# Tuning a minibinder against the Lon protease 2 proteolytic domain

The target was the proteolytic domain of Lon protease 2 from Myxococcus xanthus. Its binding site spanned loops, strands and helices, mixing hydrophobic patches with exposed backbone and charged side chains.

Target sequence: TEVPGVATGLAWTAAGGDLLFIEATKMAGKGGMTLTGQLGDVMKESATAALSYLRSKAEQLGISPNFLEKTDLHLHFPAGSIPKDGPSAGVTILTALTSLLTGIRVRHDTAMTGEATLRGLVLPVGGIKEKVLAAHRAGIKRVILPERCRKDLIDVPDQARNELEFIFVTHMDDVLKAALET

Starting 94-residue binder: HELNDEELVKLYYEYWPKFEKLAEENGVDISDYESEMKAAIRVVVRDAWNGDSLDEVMEIPDEILDTIEISEKDRKILRKIFKRLYRAVRRESQ

The two are predicted to dock like this:
């Protein structure tokens, strides 16, 4: 969040909810993308889908449509040696990549969760109570959630529910508007 | 009993091959929108496992189907497959 390309996601594991940081960087190359952080196949597919969406919308996002001709990308999920998989970081991956490629930082007070499709839809995910509690414990102020997860806030204790701003979205455009600094 | 991402991935891998097989058996080629079908299956298995009604669960697959290039015949076949898999997940979840 202090530099472009860093976004804060939310994960839910057997140990409970936690923040999931995603770091994107770029270097000279021929359009490759390297993924590190012990990722499973669904997460790798989410990263590929996020890149494909970004390429399809590059001009609308203010990014050169041929940005990969001389550029490689690297996505890193730094939360140690814990294997990570699943679709719920899709919005976070796309936000980190868009932040990197536009040069616009992601807000440091904002976390997000949701599955992103090739068309930019934001689909519901599980673990909302645990994810919101993790964001609250970590001092996050704003949480971006899929619209269809609104009903899951009933399970969140009043303190966390009242102390956080919730932004419900159906589309990645709204994720980016809420997450990127203006 | 809500699924976390690790549990969802396990259930998804159980049901995705069943979706592929049923589509093939019914003559539907999904190669042009396979990613969309995978996303739809993840929603179906999670929400069916969590006990959502069939009508609620079908809202997202129907929205996805509305956005792809697909014949009405193939759309109807895929919808029946989604409903069949919803019921299978409901049985497994109980």
């Amino acid at each position: 969040t202090e530099v472009p390309g860093v976004a804060t996601g939310l994960a839910w594991t057997a140990a409970g909810g936690d923040l999931l940081f995603i770091e994107a960087t770029k270097m000279a190359g021929k359009g490759g993308m390297t993924l590190t952080g012990q990722l499973g196949d669904v997460m790798k597919e989410s990263a590929t889908a996020a890149l494909s969406y970004l390429r399809s919308k590059a001009e609308q996002l203010g990014i050169s449509p041929n940005f990969l001709e001389k550029t490689d990308l690297h996505l890193h999920f730094p939360a140690g040696s814990i294997p990570k998989d699943g679709p719920s970081a899709g919005v976070t991956i796309l936000t980190a990549l868009t932040s990197l490629l536009t040069g616009i930082r992601v807000r440091h007070d904002t976390a997000m969760t949701g599955e992103a499709t090739l068309r930019g839809l934001v689909l519901p995910v599980g673990g909302i109570k645990e994810k919101v509690l993790a964001a609250h414990r970590a001092g996050i102020k704003r949480v971006i959630l899929p619209e269809r997860c609104r009903k899951d806030l009933i399970d969140v204790p009043d303190q966390a529910r009242n102390e956080l701003e919730f932004i419900f979205v159906t589309h990645m455009d709204d994720v980016l508007k809420a997450a990127l600094e203006t | 009993h809500e699924l976390n991402d690790e549990e969802l991935v396990k259930l998804y891998y159980e049901y995705w091959p069943k979706f592929e097989k049923l589509a093939e058996e019914n003559g539907v080629d999904i190669s042009d929108y396979e990613s969309e079908m995978k996303a739809a299956i993840r929603v179906v298995v999670r929400d069916a496992w969590n006990g959502d009604s069939l009508d609620e669960v079908m809202e997202i697959p129907d929205e996805i189907l509305d956005t792809i290039e697909i014949s009405e015949k193939d759309r109807k076949i895929l919808r029946k497959i989604f409903k069949r898999l919803y019921r299978a997940v409901r049985r497994e979840s109980q």

All structures and binding effects here came from computation, not experiment.

## N4K + R42F

This pair was predicted to bind worse than the starting design. In the binder's N-terminal loop, K4 kept target W12 and added T13 and A14. In helix 2, F42 stayed against target V42 and P87 but gave up arginine's salt bridge to E115. That loss was a plausible cause, though the swaps were not tested separately.

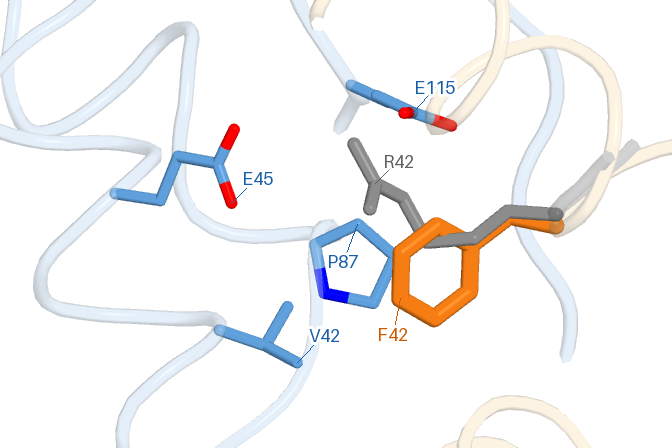
R42F near target V42, E45, P87 and E115, with the old side chain gray, the new one orange and target residues blue. The close-ups each come from a single predicted structure, whose polar contacts are dashed; some don't hold up in repeat predictions, and the text doesn't count them.

## N4T

N4T was expected to enhance affinity. Asparagine had touched only target W12, whereas threonine also reached T13, and neighboring binder D5 gained a hydrogen bond to the backbone of target S88. The small, branched side chain may have settled the entry into helix 1. This mutant became the current lead.

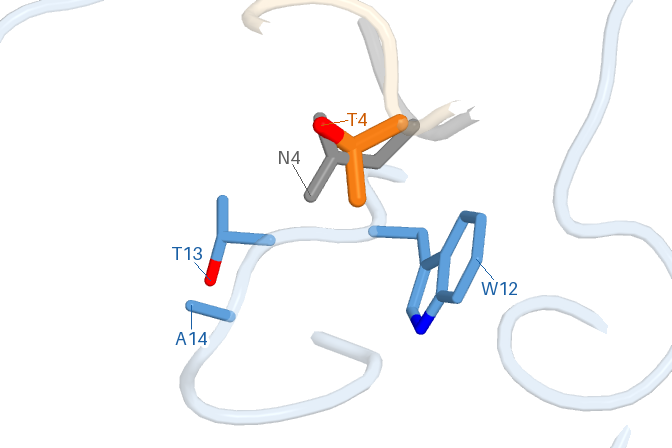
N4T beside target W12, T13 and A14.

## E6D

E6D was predicted to impair binding. The helix 1 glutamate had no lasting target contact, and aspartate only grazed target D85. Meanwhile, binder E2 lost target W12 and came near the like-charged D152, so the cost may have been indirect.

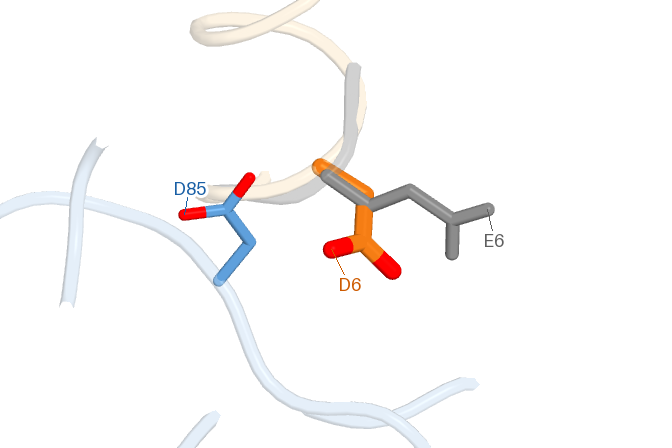
E6D near target D85.

## T4N + E36D

Together, these swaps were expected to leave affinity about the same, and were not kept. Restoring N4 removed the contact with target T13. In helix 2, E36 had only skimmed target L118 and R119, while D36 lay against R119 and formed a salt bridge. A gain there may have offset the loss of threonine.

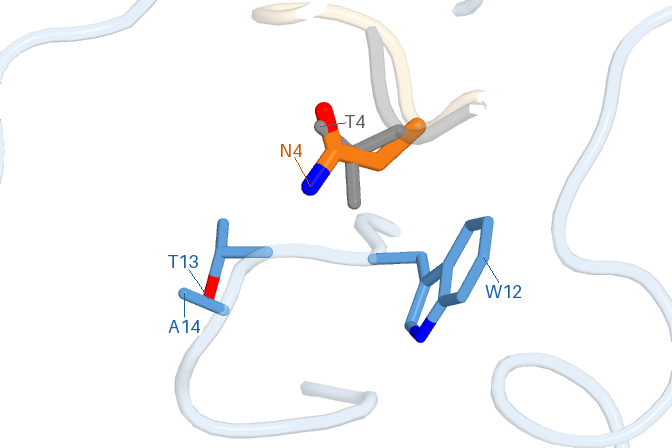
T4N beside target W12, T13 and A14.

## Y12I

The Y12I mutant was predicted to bind worse. Tyrosine had reached from helix 1 to target V42, but isoleucine made no steady contact, and binder R42 lost that valine too. The hydrophobic patch probably needed the ring's longer reach.

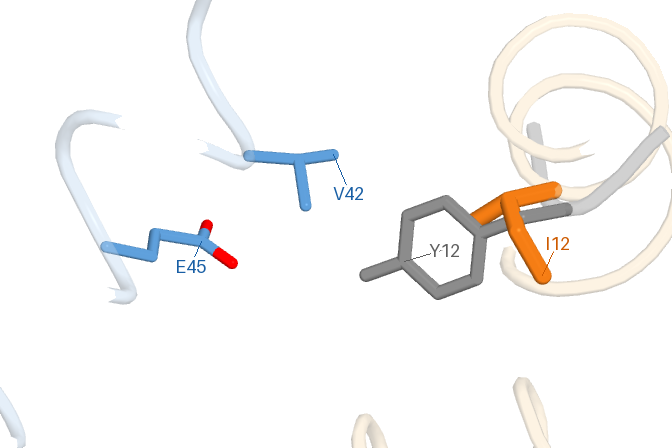
Y12I near target V42 and E45.

## R42L

R42L was expected to hurt slightly. Leucine retained target P87 but lost V42 and the salt bridge to E115. As with phenylalanine earlier, a purely hydrophobic side chain seemed an incomplete substitute for arginine, which offers both a nonpolar stem and a charged tip.

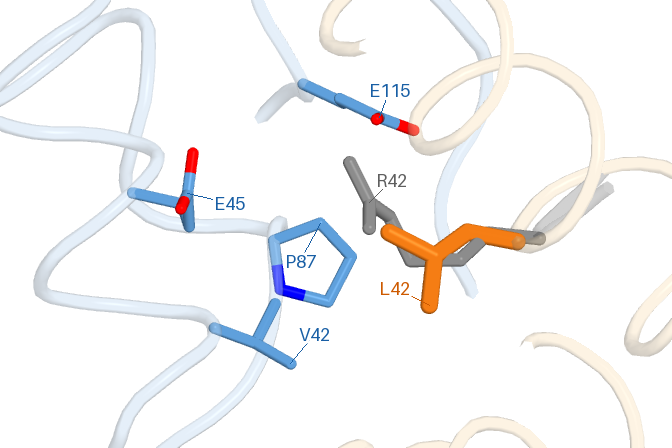
R42L among target V42, E45, P87 and E115.

## R46Q

Predicted binding hardly changed with R46Q, so arginine stayed. From helix 2, glutamine preserved the contact with target V125 and the hydrogen bond to the P124 backbone, and added one to G126. Binder E2 and D5 also rearranged their contacts, perhaps cancelling any benefit.

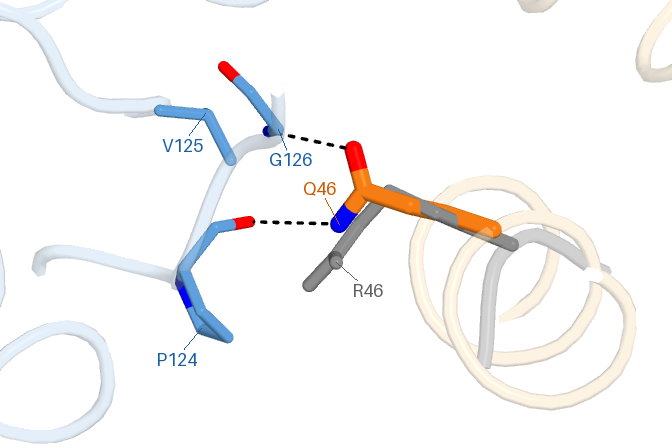
R46Q alongside target P124, V125 and G126.

## I60E

I60E was predicted to improve binding slightly. The helix 3 isoleucine had rested against target L123, P124 and R148, and glutamate kept only R148. A negative charge near that arginine may have outweighed the lost hydrophobic contact, although no salt bridge appeared at this stage. The current lead now carried N4T + I60E.

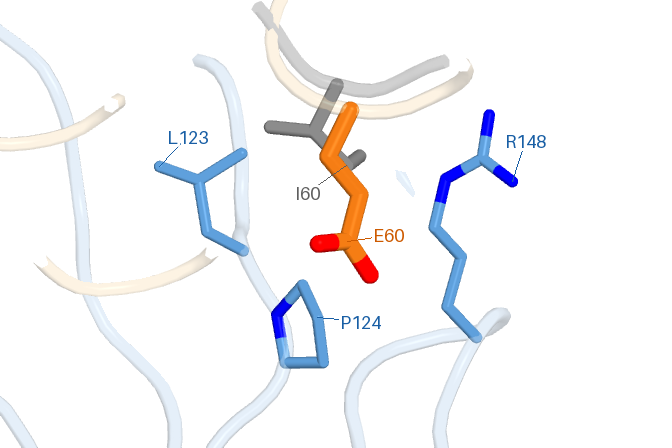
I60E near target L123, P124 and R148.

## R46Y

R46Y was expected to reduce affinity. Arginine had lain along target V125 and G126, while tyrosine touched only G126. Binder T4 also lost target T13, and binder D5 lost target G86 and its bond to the S88 backbone. Since flexible glutamine had been tolerated, the rigid ring was a likelier problem than the missing charge.

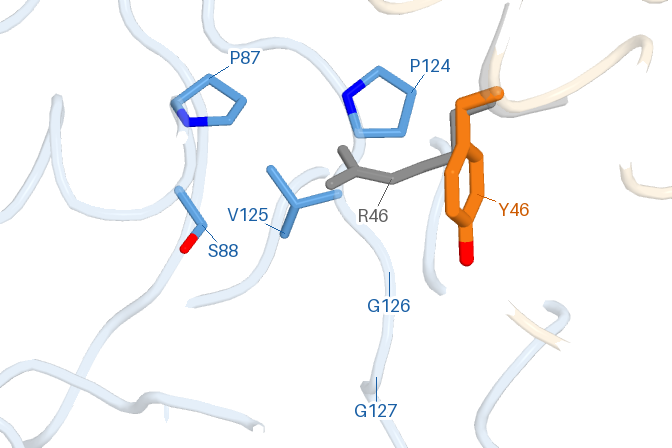
R46Y with target P87, S88 and P124 through G127.

## D55E + E69D

This pair was predicted to make little difference and was left behind. Neither binder position, 55 in helix 3 or 69 in a loop, held a target contact before or after, and both swaps preserved the charge.

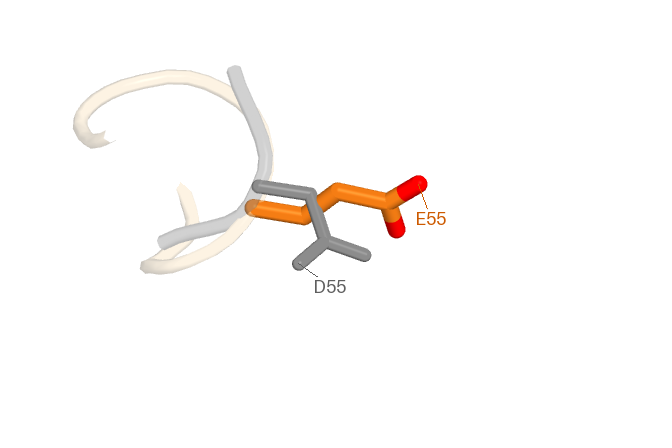
D55E, with no target residue close enough to draw.

## V43I

V43I was predicted to impair binding. In helix 2, valine and isoleucine both sat against target L123 and P124, so the contacts did not explain the drop.

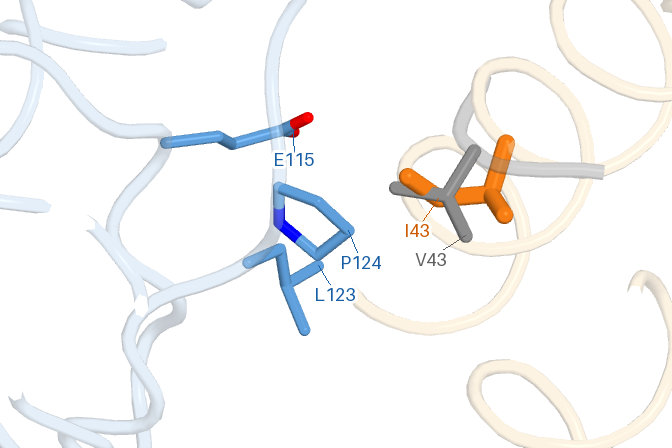
V43I near target E115, L123 and P124.

## E59Y

E59Y was expected to neither help nor hurt, and was not kept. Tyrosine replaced a helix 3 salt bridge to target R148 with packing against the same residue, while binder E60 lost touch with it. Aromatic rings can lie favorably against arginine, which may have made the trade even.

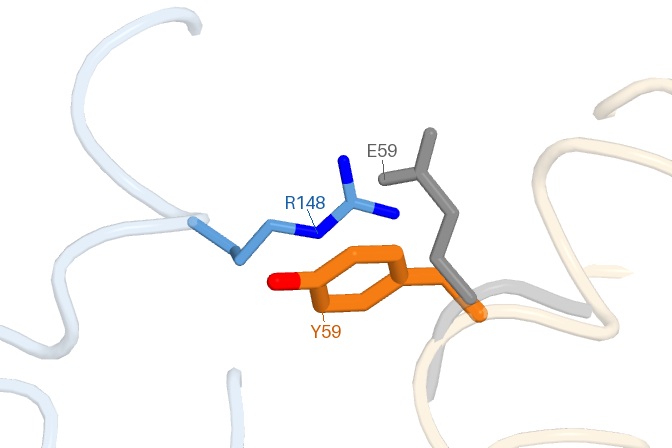
E59Y beside target R148.

## E36D + D47Y

This helix 2 pair was predicted to improve binding. D36 kept glutamate's salt bridge to target R119 and shifted its packing from L118 to R119. Where D47 had only brushed target P124, Y47 rested against it and hydrogen-bonded to the V125 backbone. Binder E60 also gained target L123.

Tyrosine suits such a spot, offering a ring to proline and a hydroxyl to exposed backbone, but neither swap was tested alone. Both joined the current lead.

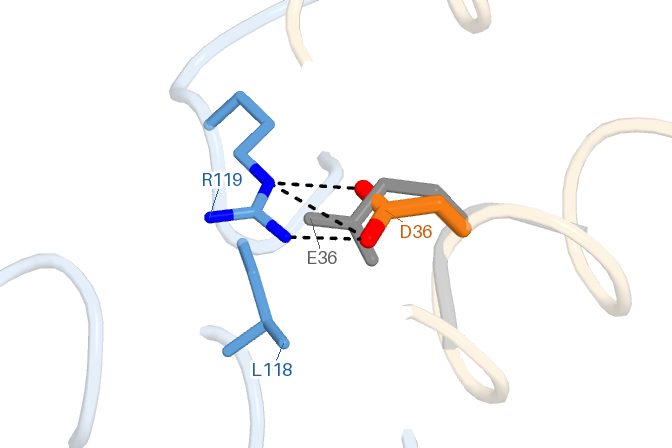
E36D beside target L118 and R119.

## E6D + V43I

This mutant was predicted to bind about as well as the current lead, and was not kept. Unlike the loosely placed E6, D6 settled against target P83 and hydrogen-bonded to the K84 and D85 backbone. I43 added target P124 to valine's L123 contact. Losses elsewhere, including the salt bridge from binder K38 to target E45, may have balanced those gains. Each swap alone had been unfavorable in an earlier lead, suggesting that context mattered.

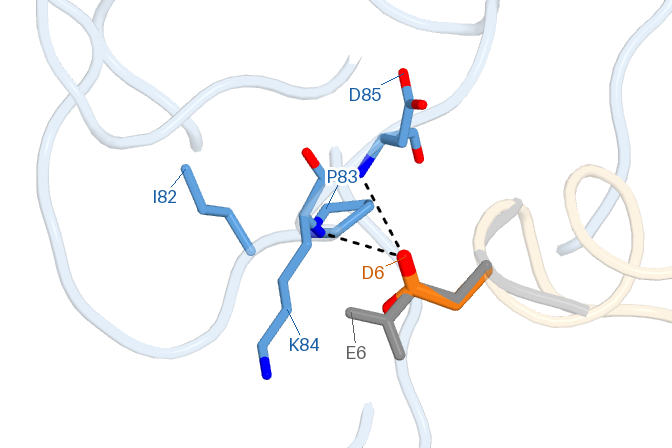
E6D near target I82, P83, K84 and D85.

## V57T + E60V

These helix 3 swaps left predicted affinity essentially unchanged and were not adopted. T57 lost valine's faint contact with target R148. V60 still touched R148 but gave up the salt bridge glutamate had by then formed with it, along with target L123 and P124. Binder E63 picked up a bridge to that arginine, possibly compensating.

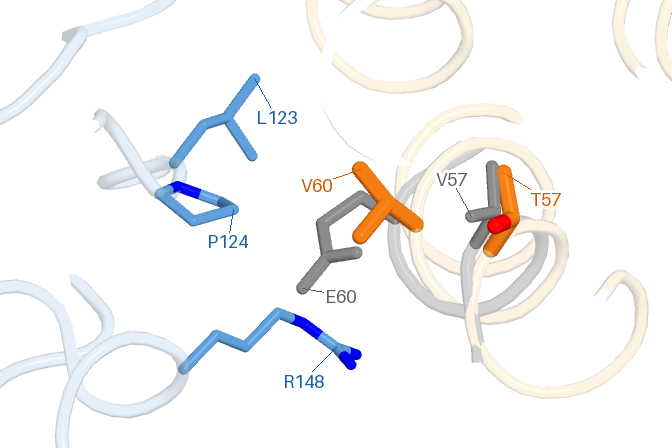
V57T + E60V near target L123, P124 and R148.

## N4T + E36D + D47Y + I60E

The best design overall carried these swaps. It was predicted to bind far better than the start, with a confidently modelled interface.

Final sequence: HELTDEELVKLYYEYWPKFEKLAEENGVDISDYESDMKAAIRVVVRYAWNGDSLDEVMEEPDEILDTIEISEKDRKILRKIFKRLYRAVRRESQ

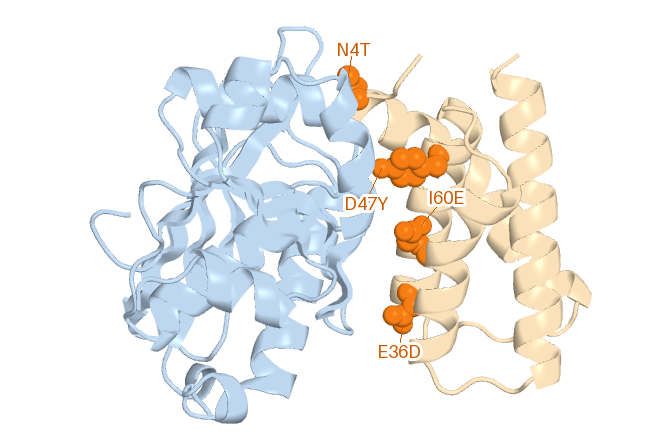
The final complex, with the target pale blue, the binder pale orange and side chains that differ from the start as orange spheres.

## What this target wants from a binder

Near the binder's N-terminus, the predictions favored threonine at 4 against target W12 and T13, and a large aromatic at 12 reaching target V42. Binder D5, hydrogen-bonded to target S88, was never varied.

In helix 2, they favored arginine at 42 for target E115, compact valine at 43 for target L123, and a flexible polar residue at 46 along target V125. They also favored combining aspartate at 36, facing target R119, with tyrosine at 47, over target P124. In helix 3, acidic residues suited target R148, though neither binder E59 nor E60 appeared essential.

The predictions argued against trading the ring at binder position 12 for a shorter side chain, making 42 hydrophobic, putting a ring at 46, or introducing E6D or V43I alone.